User: Profilin, an actin-binding protein, offers a site where nonpolar side chains from strands and a helix lie beside polar and charged ones. How can a 63-residue minibinder suit both kinds of chemistry?

Target: MADGTCQDAAIVGYKDTPSIWAAVPGKAFANITPAEVGVLVGKDRASLCVNGLTIGGQKCSVIRDTLLQEGEFSMDLRTKSTGGAPTFNVTVAMTAKTLVLLMGKEGIHGGVINKKCYEMANHLRRSQY

Starting binder: QSSSEAFEFLQKFAKPKHKKAQKLEKELKSGNLSEEERKKIKKKLKKIKKKIFQIFIYYLINN

Folding the sequences together gives this model.
């Protein structure tokens, strides 16, 4: 079995009518909604940092938000849990046409998730997405 | 920017498919296509994007 660090991933178009270009079947990111995409790319960043957000219904808190910042275009989040369930690190990276979303497995450091997400976003940028 | 050998291979595999998709998108913008021709091109684009992006998802989960 491959030694993967991530449990969920998606690539989503956010221009015009948001749409899922690809996602892991049966996981939270496959259920992302246009409204959730709109919140992710919305201009009101302070509200996100205070209130958190959802992705496919999965509640997340914002750890670091540079999604709309030139030179960064990434956002780190952590899933919220109730009842002592584990939490996971999430990164969202933005390209001209897409959001790349990545969720780590339990215990995987956020820096690992950020690097993988950033590298995929760079590939998409070089390919004109 | 550094990447693993697996990711570099994936990038090389995907490059010609991205170029084909870009060509098809340009054809759709030409304005001189019948409805049948537009349908064909949109169908080709959907297949190419599905193949590429699903393989990227597989890479992200397994590497």
């Amino acid at each position: 079995m491959a030694d993967g660090t991530c449990q969920d991933a998606a690539i989503v178009g956010y221009k015009d009518t948001p749409s899922i270009w690809a996602a892991v079947p049966g996981k939270a990111f496959a259920n992302i909604t246009p409204a959730e995409v709109g919140v992710l790319v919305g201009k009101d960043r302070a509200s996100l940092c205070v209130n958190g957000l959802t992705i496919g219904g999965q509640k997340c808190s914002v750890i670091r938000d540079t999604l709309l910042q030139e030179g960064e275009f990434s956002m780190d989040l952590r899933t919220k849990s109730t009842g002592g369930a584990p939490t996971f690190n999430v990164t969202v990276a933005m390209t001209a046409k897409t959001l790349v979303l990545l969720m780590g497995k339990e215990g995987i450091h956020g820096g690992v998730i950020n690097k993988k997400c950033y590298e995929m976003a760079n590939h998409l940028r070089r390919s004109q997405y | 920017q550094s990447s693993s050998e697996a990711f570099e291979f994936l990038q090389k595999f995907a490059k010609p498919k991205h170029k084909k998709a870009q060509k098809l998108e340009k054809e759709l913008k030409s304005g001189n296509l019948s409805e049948e021709e537009r349908k064909k091109i949109k169908k080709k684009l959907k297949k190419i994007k599905k193949k590429i992006f699903q393989i990227f998802i597989y890479y992200l989960i397994n590497n």

Expert: Covering nonpolar surface is generally favorable, but polar groups that lose water need new partners. This binder meets the site with two helices. All structures here are computed, and outcomes reflect predicted interface quality rather than measured binding. Each mutant is made from and compared with the baseline, the best design so far.

User: What do the binder replacements A14S and H18K do?

Expert: In the first helix, Ala14 grazes target His123, while His18 hydrogen-bonds to target His123 and Tyr129. Predicted affinity is about unchanged, so the baseline stays. Ser14 has no steady contact, and Lys18 bonds to target Ser127, perhaps offsetting the lost bonds.

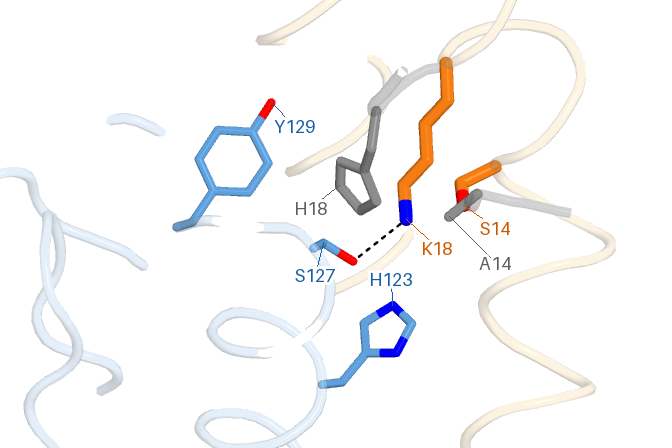
H18K and A14S near target His123, Ser127 and Tyr129, with old side chains gray, new ones orange and target residues blue. These views use one predicted model apiece and draw its polar contacts as dashes; the text follows the consensus of the predictions, so the two can differ.

User: And I57N with L60V, in the second helix?

Expert: Ile57 covers target strand residues Ala9 to Ile11 and the stretch from Ala22 to Val24; Leu60 touches target Ala9, Leu102 and Met120. Predicted affinity falls sharply. No reliable binding arrangement emerges, plausibly because an amide and a shorter side chain fit this nonpolar surface poorly.

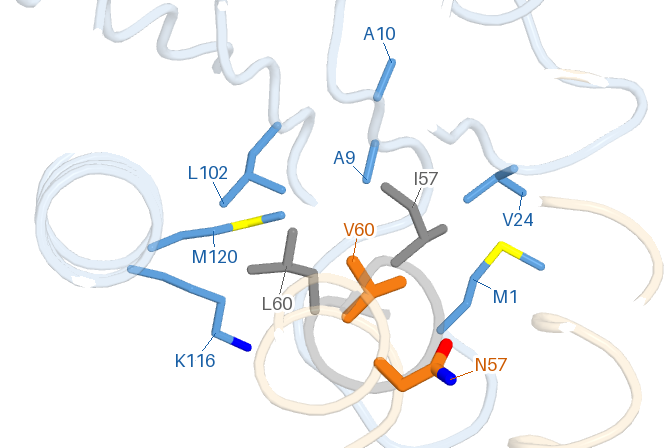
L60V and I57N with target Ala9, Val24, Leu102 and Met120.

User: What about H18Y with K50H?

Expert: His18 bonds to target His123 and Tyr129, while Lys50, in the second helix, has no steady partner. This mutant outperforms in silico and becomes the baseline. Tyr18 keeps the His123 bond and rests against target Ser127 and Tyr129; His50 hydrogen-bonds to the backbone of target Trp21. That added bond may help, though neither replacement is isolated.

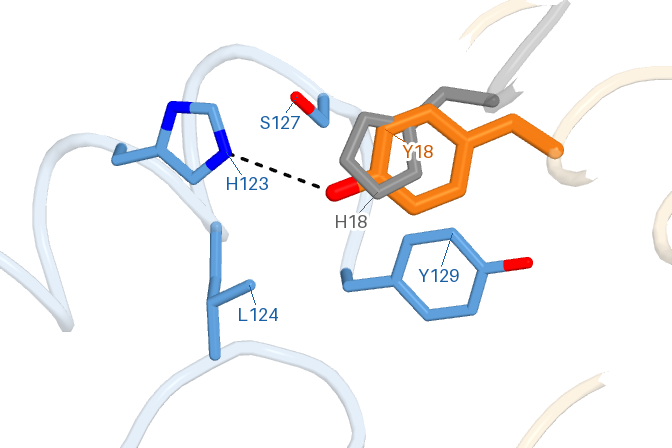
H18Y with target His123, Ser127 and Tyr129.

User: How does I57D with I61W fare?

Expert: Ile57 sits on the strand patch, and Ile61 meets target Cys6, Gln7, Asp8 and Val24. The mutant is far inferior by the score and cannot be placed confidently. Burying a carboxylate is probably costly, and tryptophan may crowd its neighbors.

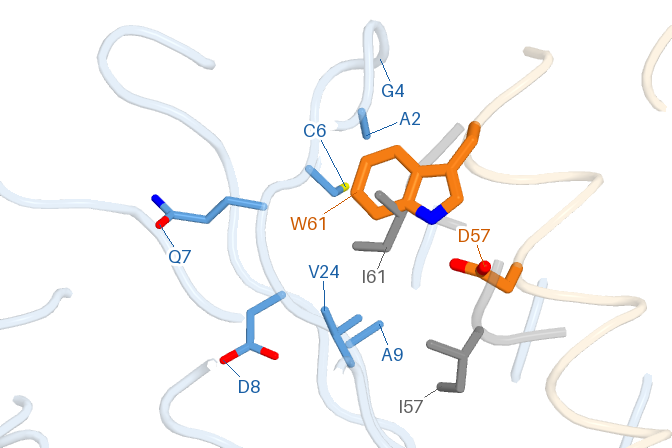
I61W and I57D with target Cys6, Gln7, Asp8 and Val24.

User: And Q11D with L60A?

Expert: Gln11 leans on target His123; Leu60 spans target Ala9, Leu102 and Met120. Predicted affinity is lower. Asp11 gains hydrogen bonding to His123, but Ala60 loses Ala9 and Leu102, suggesting that the new bonding cannot repay the lost packing.

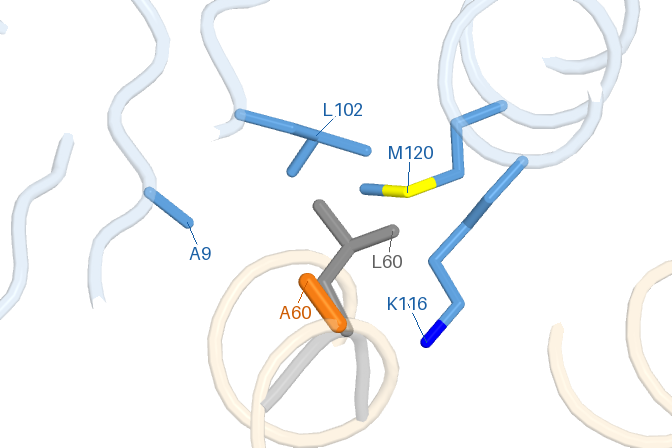
L60A with target Ala9, Leu102 and Met120.

User: What does S3N do?

Expert: Ser3, near the binder's amino terminus, has no steady target contact. The mutant is level by the score, and the baseline stands. Asn3 finds no partner either, which probably explains the tie.

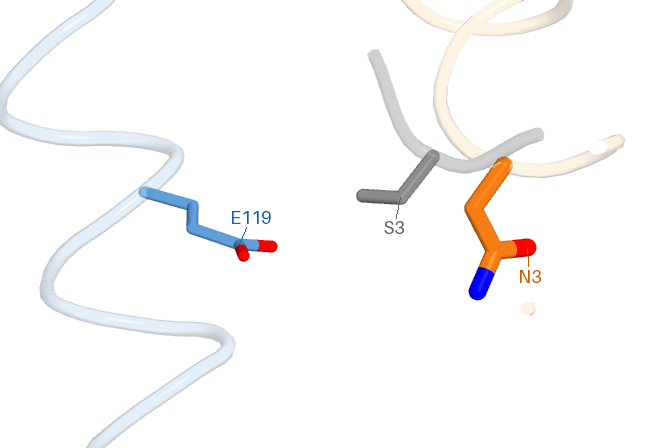
S3N with target Glu119.

User: What about Y18F with I57Q?

Expert: Tyr18 bonds to target His123, and Ile57 covers the strand patch. The mutant underperforms greatly in silico. The binder sits differently, with Phe18 against target Ile11, Trp21, Leu124 and Tyr129, and Gln57 bonded to the backbone of target Met1. Each polar replacement at 57 so far accompanies a large loss, implicating that position, although none comes alone.

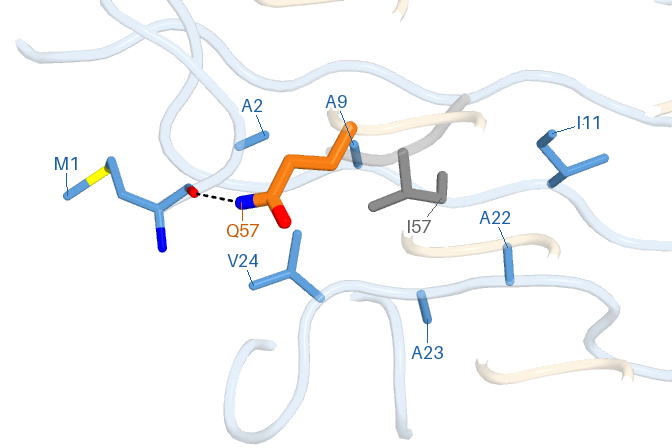
I57Q with target Met1, Ala9, Ile11 and Val24.

User: And F53L with I57V?

Expert: Phe53, a helical turn from Ile57 and its patch, nestles among target Ile11, Trp21, Leu124 and Tyr129. Predicted affinity falls. Val57 keeps the same partners, but Leu53 misses Leu124. Smaller side chains may fill this surface less completely.

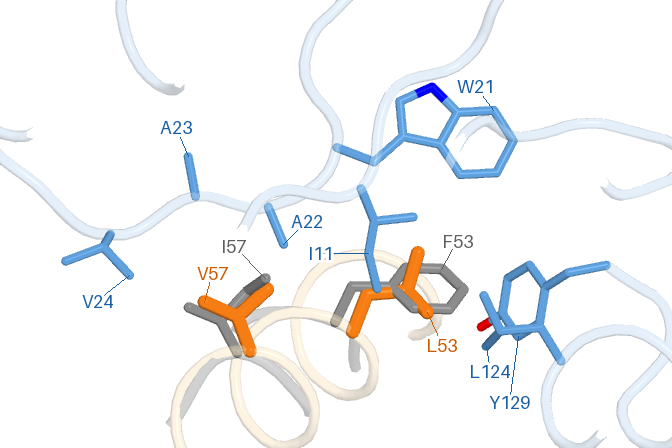
I57V and F53L with target Ile11, Trp21, Val24 and Leu124.

User: What if F53L comes with F56Y?

Expert: Phe53 has those same partners, and Phe56 lies against target Met120 and His123. This pair is inferior by the score. Tyr56 adds a hydrogen bond to His123, yet Leu53 again misses target Leu124, making the shared F53L the likelier cause.

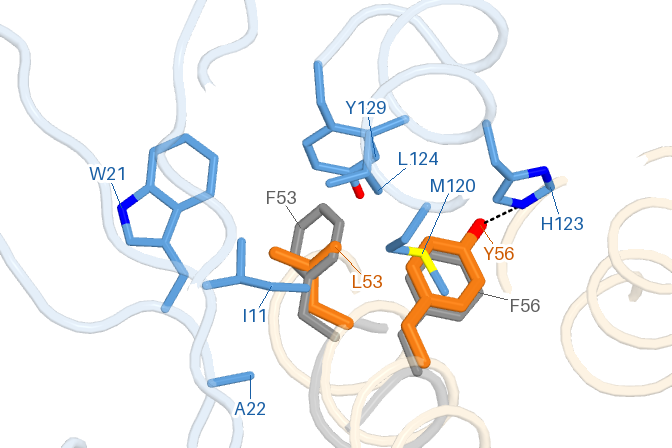
F53L and F56Y with target Trp21, Met120, His123 and Leu124.

User: How about Q11K alone?

Expert: Gln11 touches target His123. Predicted affinity rises, and Lys11 joins the baseline. It also touches His123, so the contacts do not clearly explain the gain.

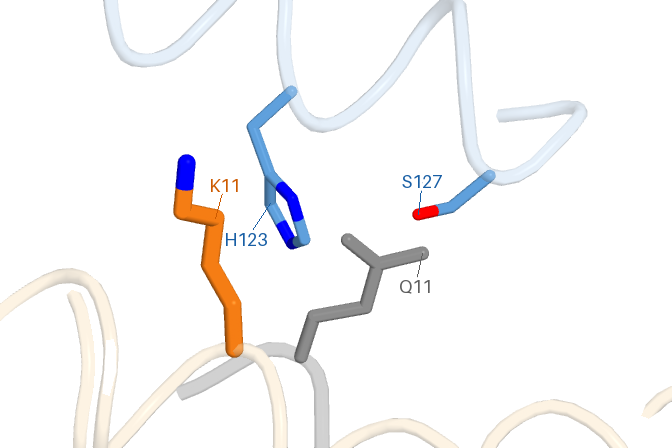
Q11K with target His123 and Ser127.

User: And Q22F with F56Y?

Expert: Gln22, in the first helix, bonds to the backbone of target Ser127; Phe56 meets target Met120 and His123. The mutant is superior by the score, and both replacements carry forward. Phe22 lies against target Gln128 and Tyr129, while Tyr56 keeps its packing and bonds to His123. Binder Ser4 and Glu8 gain bonds to target Arg126 and His123, respectively, as Tyr18 releases His123. Aromatic packing and rearranged hydrogen bonds could both contribute.

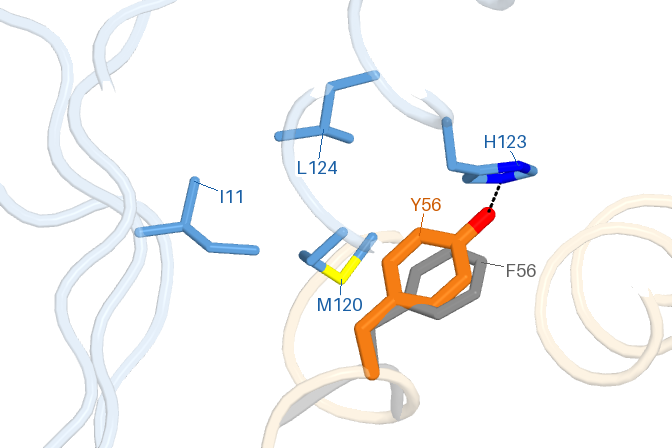
F56Y with target Met120 and His123.

User: What does K49R do?

Expert: Lys49, in the second helix, rests on target Trp21. Predicted affinity holds about steady, so lysine stays. Arg49 makes the same contact, suggesting either long cationic side chain serves.

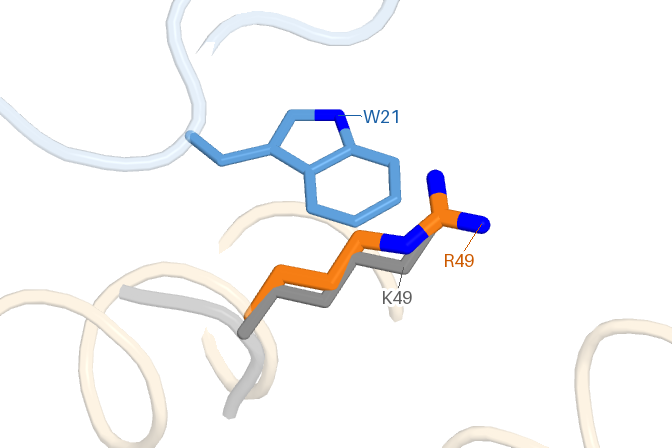
K49R with target Trp21.

User: What about F7R with Y58D?

Expert: Phe7 lies along target helix residues Glu119, Met120 and His123; Tyr58 only brushes target Pro25. Predicted affinity is much lower. Arg7 loses that packing and approaches target Arg126, where like charges probably repel. Asp58 has no steady contact.

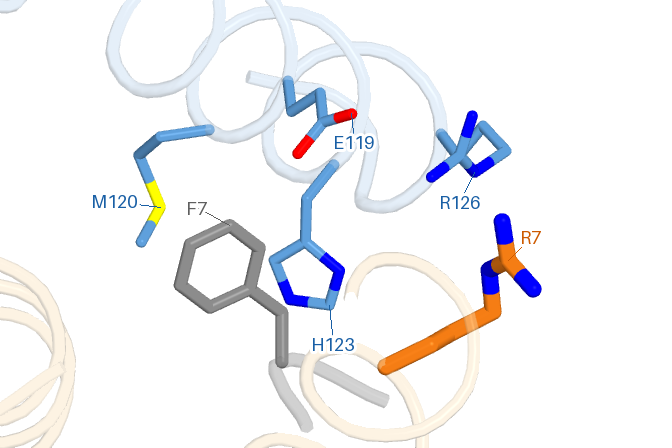
F7R with target Glu119, Met120, His123 and Arg126.

User: And K12E with I48T?

Expert: Neither Lys12, in the first helix, nor Ile48, in the second, steadily touches profilin. The mutant performs about equally in silico and is not kept. The new residues also stay off the interface, presumably why they matter little.

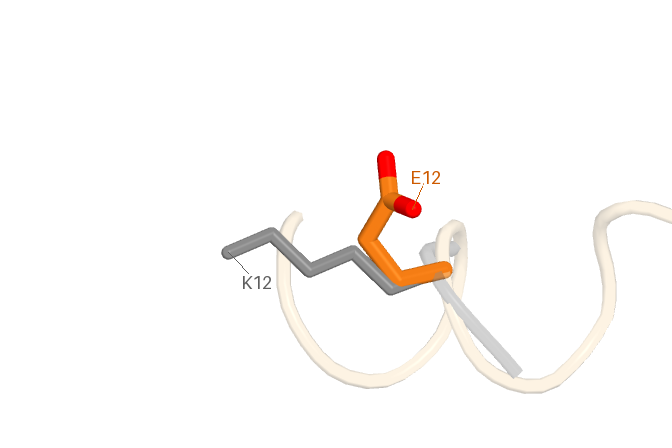
K12E, with no target residue close enough to draw.

User: How does F7L with F22I fare?

Expert: Phe7 covers target Glu119, Met120 and His123; Phe22 meets target Gln128 and Tyr129. The mutant underperforms in silico. Leu7 loses Glu119 and Ile22 has no steady partner, so the rings seem to provide reach that these side chains lack.

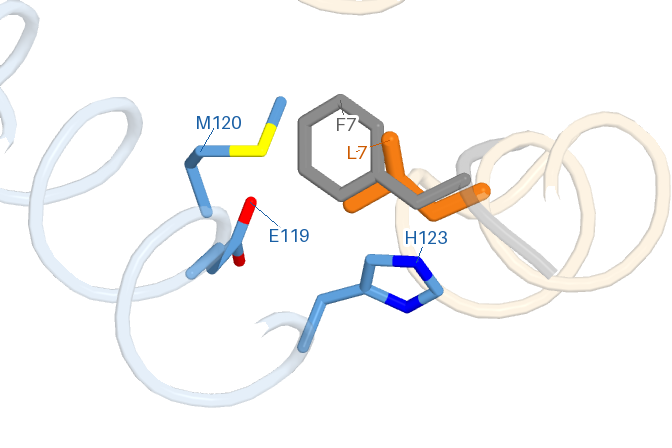
F7L with target Glu119, Met120 and His123.

User: And F7I with K49R?

Expert: Phe7 lies on the target helix and Lys49 on target Trp21. Predicted affinity falls. Arg49 keeps its contact, but Ile7 retains only target His123. Since K49R alone is neutral, reduced packing at 7 is the likely cause.

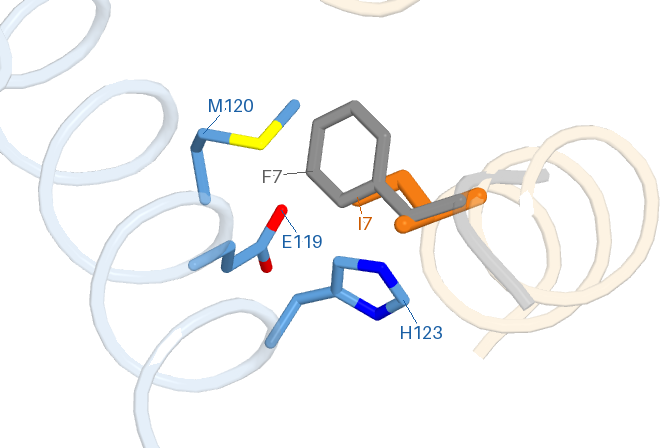
F7I with target Glu119, Met120 and His123.

User: What does F7R do alone?

Expert: It removes the ring lying against target Glu119, Met120 and His123. The mutant is far inferior by the score. Arg7 again sits near target Arg126, so this replacement suffices for a large loss without Y58D, probably through lost packing plus repulsion.

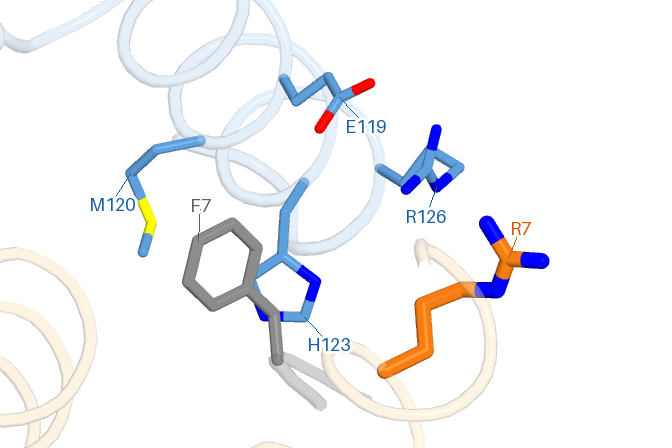
F7R near target Glu119, Met120, His123 and Arg126.

User: What about K11D with A21V?

Expert: In this baseline, Lys11 touches target His123 and bonds to target Ser127; Ala21 grazes target Tyr129. Predicted affinity falls steeply. Asp11 and Val21 largely preserve those contacts, but binder Ser4 and Glu8 lose their bonds to the target. The charge reversal may disturb that polar network, though valine's share is unknown.

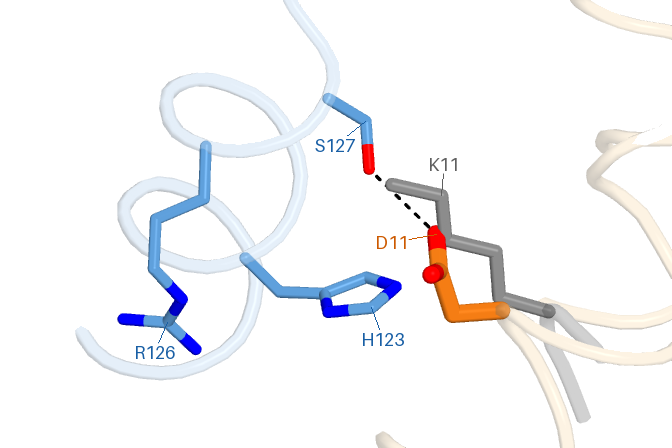
K11D with target His123, Arg126 and Ser127.

User: Which design is best overall, and what does this target want?

Expert: The baseline carrying Q11K, H18Y, Q22F, K50H and F56Y is best, with a confidently modelled interface and far higher predicted affinity than the start.

Final binder: QSSSEAFEFLKKFAKPKYKKAFKLEKELKSGNLSEEERKKIKKKLKKIKHKIFQIYIYYLINN

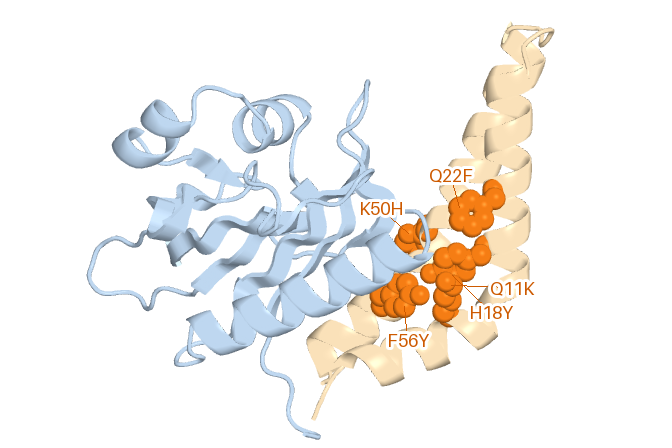
The final complex, with profilin pale blue, the binder pale orange and side chains that differ from the start as orange spheres.

The predictions favor a nonpolar core on the binder's second helix: aromatic Phe53 reaching target Trp21 and Leu124, Ile57 on the strand patch with Ile61 beside it, and Leu60 long enough to meet target Leu102. On the first helix, they favor Phe7 against the target helix over leucine, isoleucine and especially arginine.

Around that core, they favor lysine at binder position 11, and two pairs whose members' separate contributions are unknown: Tyr18 with His50, and Phe22 with Tyr56. These pairs combine ring packing with hydrogen bonds to target His123 and the Trp21 backbone.

They disfavor polar residues at binder position 57, smaller core side chains, positive charge at 7 near target Arg126, and probably aspartate at 11. The replacements tried at 3, 12, 48 and 49 make little predicted difference.